Student: A tryptophan on a helix of the flagellar export protein FliJ, from Rhodobacterales, stands out in this site, with a second one a turn away. How does a 71-residue minibinder meet them? Here are the sequences.

Target: MNRGDLTRLATLAAMKRDADLQGLSAIAARMATIQAEIDRVRAEASLRAGSAELDPSRMSGSDVMWERWIAGVLVRLQRQMADLAVAREAYLQRARQSFGRAEALRTLEERHDRDKKR

Starting binder: RRLVDEIDDPELRREAERLYRIVDRAEARGANPELVAAVRRFLDALAESHESLTVSNLERIARFFEGILRP

In silico complex, binder last:
């Protein structure tokens, strides 16, 4: 394999590694966003619950609908978190492979440069 | 919009329209689609319940939506 071919392969491998790392970063950002949403829903639900003890209209059927809806929202957000955790594991497996390939080609590139005359 | 179509009282109709504007703005800003969908399902359920609505109840719902749909 000549130097030009080795450089092309090393470049492609580094690009793949960087894309995989970017994918992991995107998943982490999405998980942080959904966690913040969960925290906001819980906080807003707690404020409404405290207010409702001073509001007799909370005894209506609309209060039952509110409580069931809030619980449903939290279940759906928790499901999104679980799905992202599964996706993160898949990306971790991909990243280990692409990082290893990029590292191996960089090592070969360094050996090729060291072996050059002049 | 379905809830707005069920309301004759102009003041209640204006408050219901405000709820949809909050949701539409949040969607346009890229809010979590699952959360937007859940909020829209809540509005559909509210319209179908035909329970007595008050301006106070709609204002409380609006504040809740604004709180959970923040950018």

Tutor: All structures and binding changes here are computed, with nothing measured. The tryptophan is the target's W69, and its neighbor is W66. Binder F42, on helix 3, and F64, on helix 4, lie against both. Nearby, the target offers the greasy M65 and V41 and the charged E37, R40 and E44.

Student: What happens in a trial of E11D+F64I+F65Y?

Tutor: It is predicted to impair binding. The binder shifts to another pose: I64 lies against target R8, T11 and L12, far from the tryptophans, and Y65 also meets L12. Binder position 11 has no lasting contact either way. No single change can be blamed, and the starting design remains the current lead.

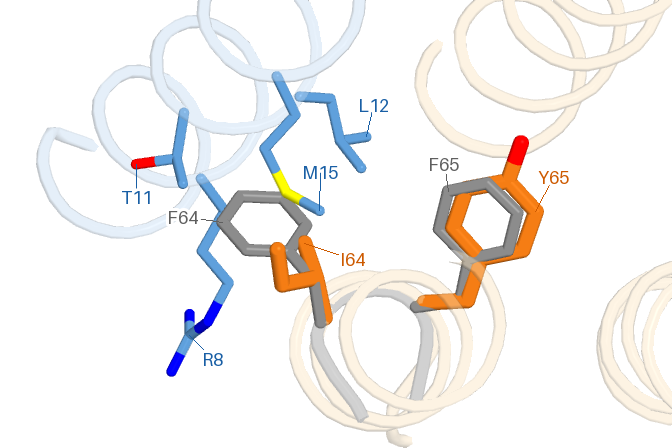
F64I and F65Y near target R8, T11, L12 and M15, with the old binder laid onto the new pose; old side chains are gray, new ones orange and target residues blue. In every panel, a dashed line is a polar contact in that particular model; the text follows the consensus of the predictions, so the two can differ.

Student: And E11D+E51P+F64I?

Tutor: This is predicted to be very harmful, leaving no reliable pose. Binder E51, in a loop, had touched target G61 and hydrogen-bonded to the S62 backbone, which a proline side chain cannot do. Losing the broad ring of F64 may also matter, but the effects cannot be separated.

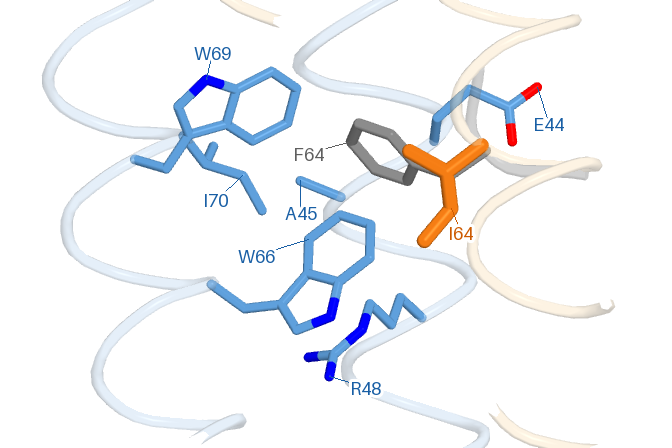
F64I laid onto the earlier pose, near target E44, W66, W69 and I70.

Student: What about I61Y, on helix 4?

Tutor: It is predicted to improve binding and becomes the current lead. The isoleucine had no consistent contact, whereas tyrosine reaches target W66, and binder F65 now meets W66 too. Binder R60 switches its salt bridge from target D55 to D63. Fuller aromatic cover of the tryptophan probably explains the gain.

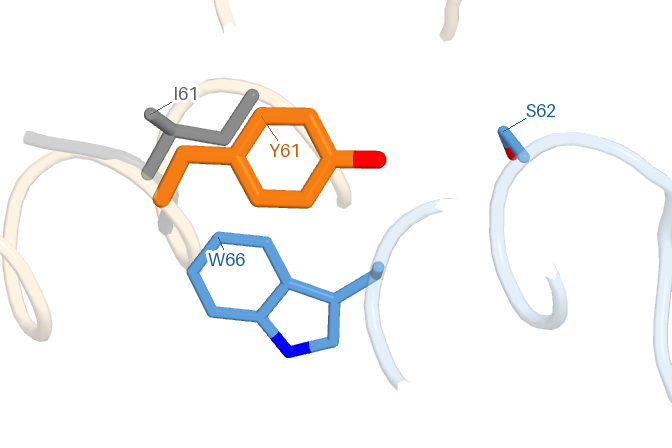
I61Y beside target S62 and W66.

Student: How does F42L fare?

Tutor: It is predicted to impair binding severely. Binder F42 spans target M65, W66 and W69, and with leucine no pose can be trusted. Leucine is greasy too, so the ring's size and flat face seem to be what counts.

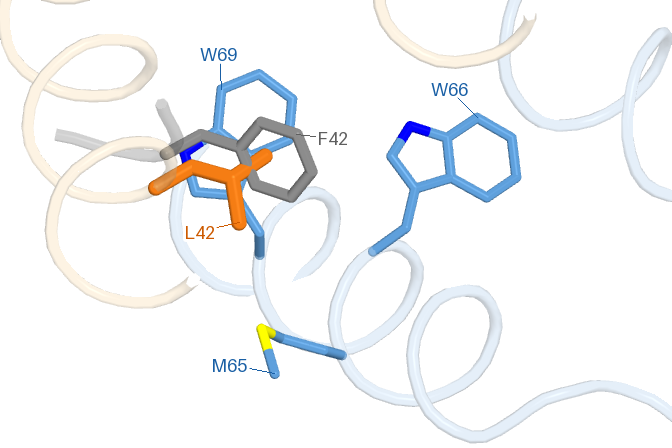
F42L with target M65, W66 and W69.

Student: What does E51H do?

Tutor: It is predicted to be harmless, with no real gain, so it is not kept. Histidine still touches target G61 and S62 and adds M65. This loop position apparently does not need a negative charge.

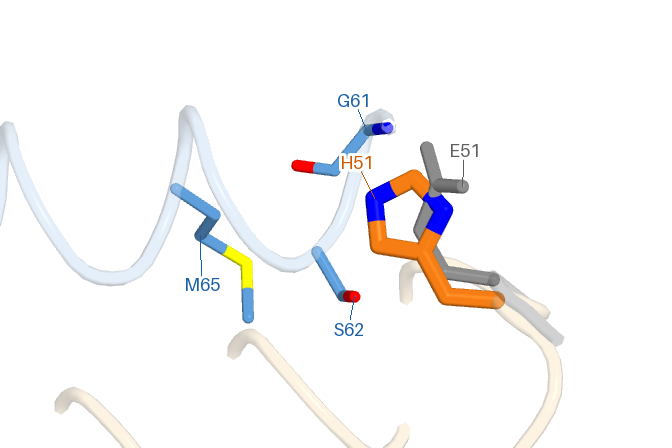
E51H beside target G61, S62 and M65.

Student: And reversing a charge with R60E?

Tutor: Binding is predicted to stay about the same, and the current lead stands. Binder R60 lay along target R48 and paired with D63; glutamate pairs with target R48 and R58 instead. With both charges nearby, one set of salt bridges may simply replace another.

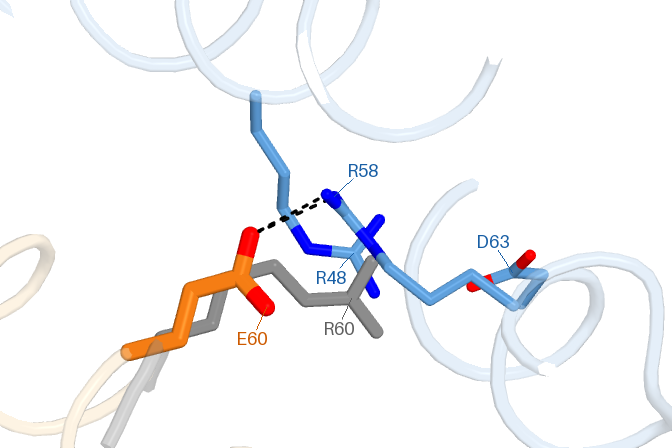
R60E among target R48, R58 and D63.

Student: What about N57Y, also on helix 4?

Tutor: That change is predicted to be harmful. The asparagine only grazed target S62, and tyrosine reaches M59. However, binder E51 loses its contact with S62, and binder R60 its salt bridge to D63. The larger ring may unsettle its neighbors.

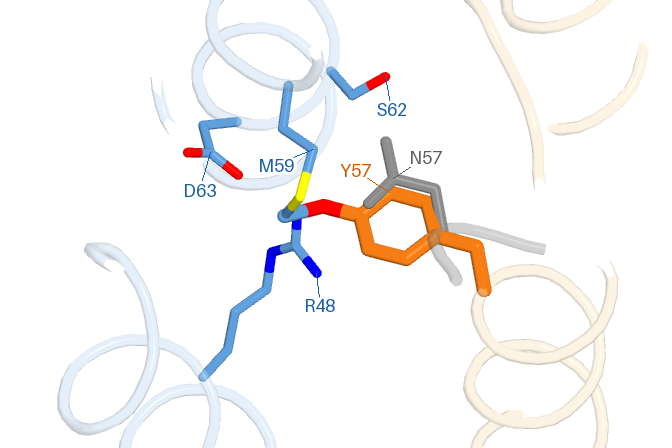
N57Y near target R48, M59, S62 and D63.

Student: How about N32D, in the loop before helix 3?

Tutor: It is predicted to be harmless, but is not carried forward. Binder N32 hydrogen-bonded to target E37. Aspartate stays against E37, losing that bond and bringing like charges together. The contacts don't explain why this costs so little.

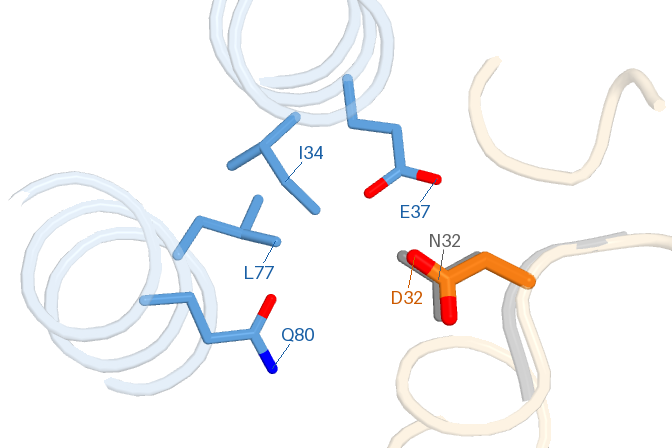
N32D near target I34, E37, L77 and Q80.

Student: What comes of F65M?

Tutor: It is predicted to impair binding. Binder F65 rested on target W66 and W69, while methionine makes no lasting contact. New hydrogen bonds from binder N57 and Y61 evidently fail to compensate. A flexible chain seems a poor substitute for this ring.

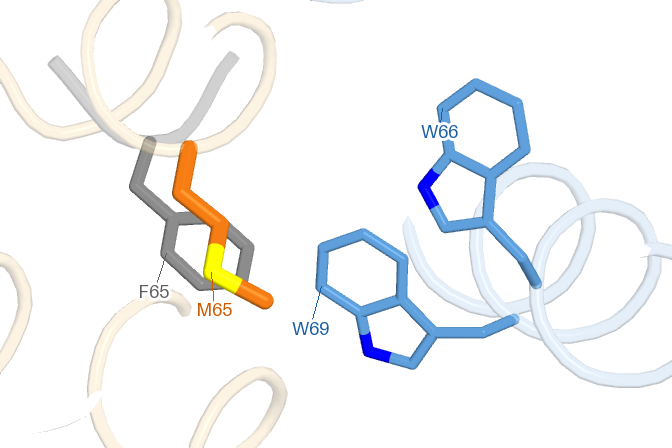
F65M with target W66 and W69.

Student: And F42L+Y61L+F65I together?

Tutor: The set is predicted to be very harmful, and no dependable pose emerges. All three binder rings had touched target W66, and F42 and F65 also met W69. F42L alone was already very damaging, so this says little about the other two changes.

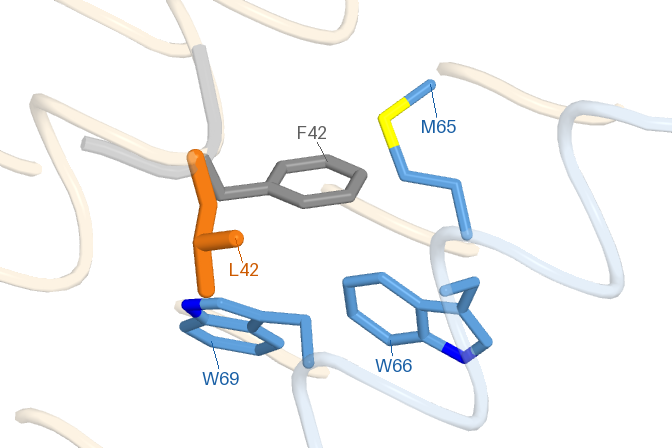
F42L laid onto the earlier pose, beside target M65, W66 and W69.

Student: What does E34W do on helix 3?

Tutor: It is predicted to leave binding essentially unchanged, and is set aside. Binder E34 formed a salt bridge with target R76 and touched Q80. Tryptophan lies across target V73, R76 and L77, while binder L35 and A38 lose packing. The gains and losses may cancel.

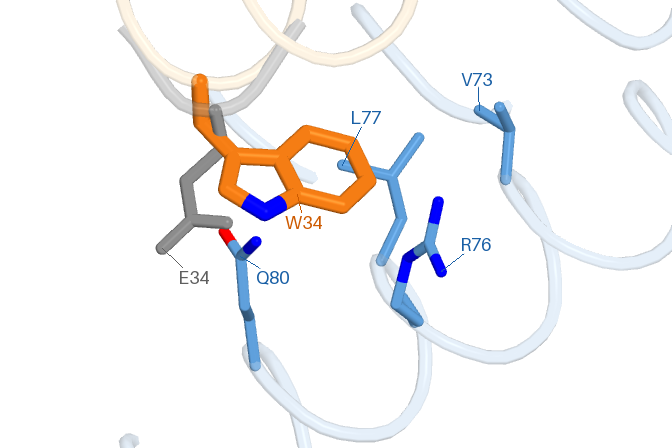
E34W near target V73, R76, L77 and Q80.

Student: What about R60W+F64R+G67Y?

Tutor: This combination is predicted to be helpful and becomes the current lead. Binder W60 gives up the salt bridge to target D63 but covers R48, M59 and W66. Binder R64 loses the old ring's contacts with target A45, W69 and I70, yet keeps W66 and forms a salt bridge with E44. Where glycine hardly reached, binder Y67 rests on target R40 and E44 and makes a backbone hydrogen bond to R40, as binder I68 and R70 now do too. Each change looks chemically suitable, but the credit belongs to the set.

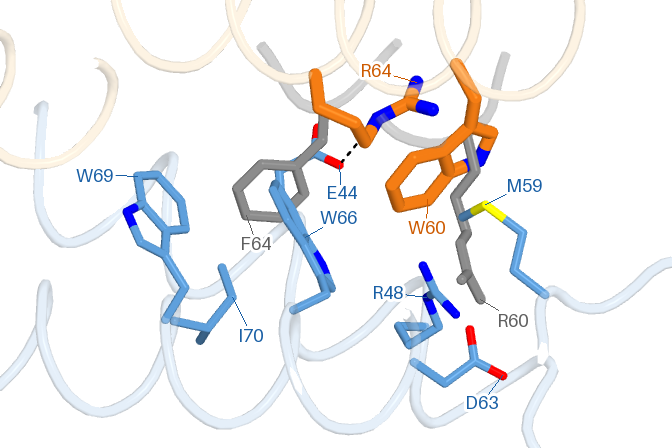
F64R and R60W near target E44, R48, M59, D63 and W66.

Student: How does N32Q+V39A+I68E turn out?

Tutor: It is predicted to impair binding greatly, with no credible pose. Binder N32 had hydrogen-bonded to target E37 and Q80, V39 touched W69, and I68 sat against V41, E44 and W69. Alanine offers less greasy surface, and glutamate would put a negative charge beside E44. Either could contribute.

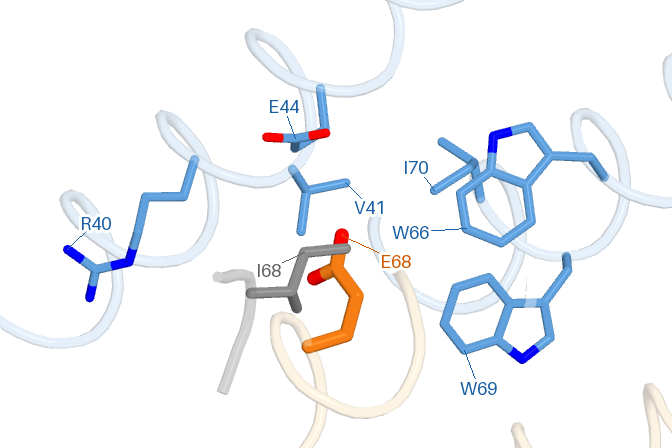
I68E near target R40, V41, E44 and W69.

Student: And E34D+E51R+F65D?

Tutor: These are predicted to be very harmful, and the binder's placement becomes uncertain. Binder E34 had paired with target R76, and E51 only brushed G61 and S62. Replacing the F65 ring with a charge against target W66 and W69 is a plausible cause, though this trial does not isolate it.

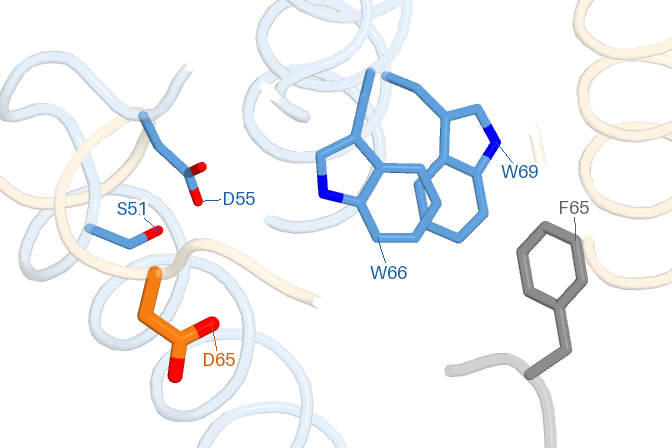
F65D laid onto the earlier pose, near target S51, D55, W66 and W69.

Student: What about F65W alone?

Tutor: It is predicted to be harmful. The binder adopts a different pose, in which W65 has left the target's tryptophans and only skims its L12 and M15. Together with F65M, this suggests the position needs phenylalanine's particular size and shape.

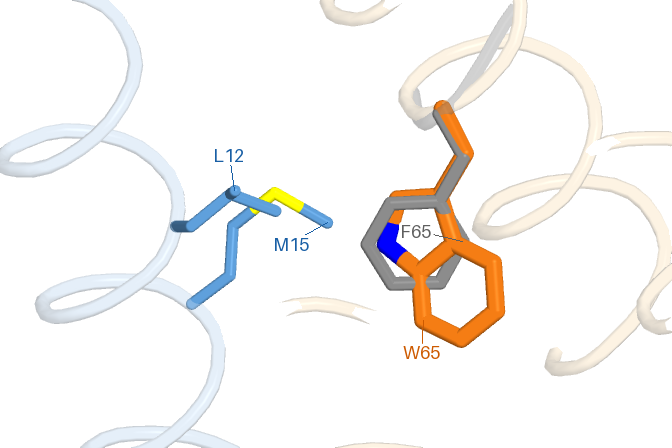
F65W near target L12 and M15, with the old binder laid onto the new pose.

Student: What happens with N32E?

Tutor: It is predicted to impair binding sharply. Glutamate gains a salt bridge with target R30, but loses the hydrogen bonds to E37 and Q80 and brings a like charge near E37. Further off, binder F65 loses target W69, and binder Y67 and I68 lose their bonds to R40. Aspartate was tolerated in an earlier design, so charge alone is unlikely to explain this; the longer side chain or the changed background may matter.

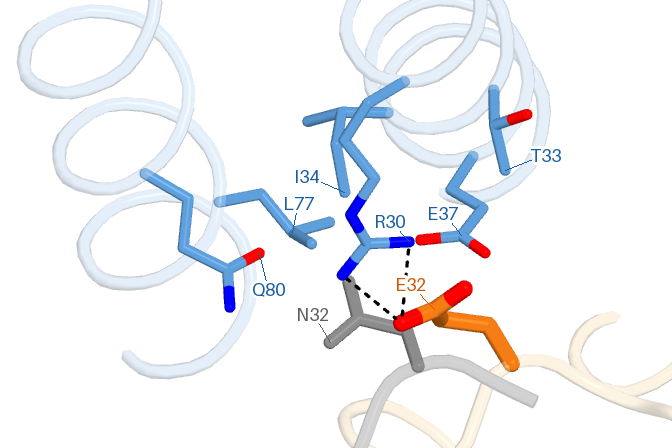
N32E near target R30, E37 and Q80.

Student: And I68V?

Tutor: It is predicted to be very harmful, leaving no convincing pose. Binder I68 fits against target V41, E44 and W69, with its backbone bonded to R40. Valine is just one carbon smaller, which suggests that this spot must be filled closely.

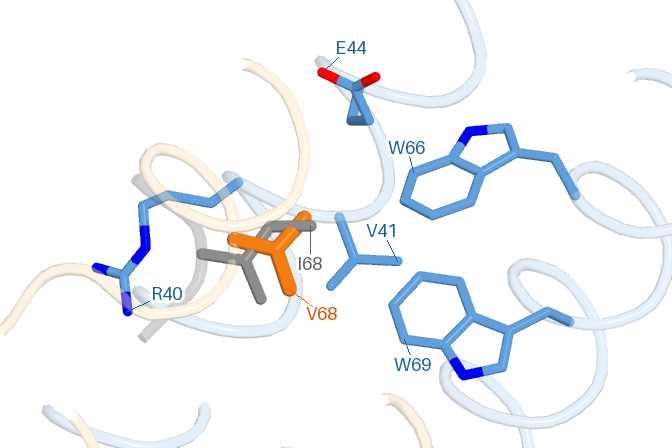
I68V with target R40, V41, E44 and W69.

Student: What about F42V?

Tutor: This change is predicted to impair binding drastically, again without a reliable pose. Valine is presumably too small to span target M65, W66 and W69 as the ring did, which agrees with the leucine result.

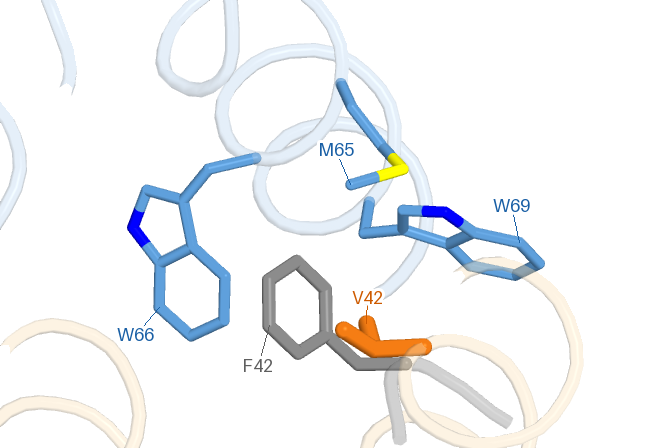
F42V with target M65, W66 and W69.

Student: Which design comes out best overall?

Tutor: The one carrying R60W+I61Y+F64R+G67Y. It is predicted to bind far better than the start, and its interface is modelled with confidence.

Final binder: RRLVDEIDDPELRREAERLYRIVDRAEARGANPELVAAVRRFLDALAESHESLTVSNLEWYARRFEYILRP

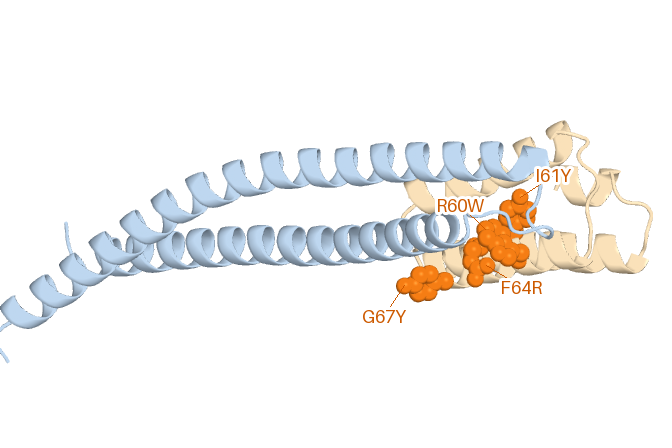
The final complex, with the target pale blue, the binder pale orange and side chains that differ from the start as orange spheres.

Student: So what does this target want from a binder?

Tutor: The predictions favor aromatic cover for target W66 and W69: phenylalanine at binder positions 42 and 65, and tyrosine at 61. They favor isoleucine at binder 68, against target V41 and W69. Binder W60, R64 and Y67 are favored as a group, extending the packing and pairing a positive charge with target E44. Asparagine at binder 32 suits target E37 and Q80, while binder 34 and 51 tolerated the single changes tried, without gain.

The predictions argue against smaller aliphatic side chains at binder 42, valine at 68, methionine or tryptophan at 65, tyrosine at 57 and glutamate at 32. A new contact appears worth having only when the fit around the target's tryptophans and the neighboring contacts largely survive it.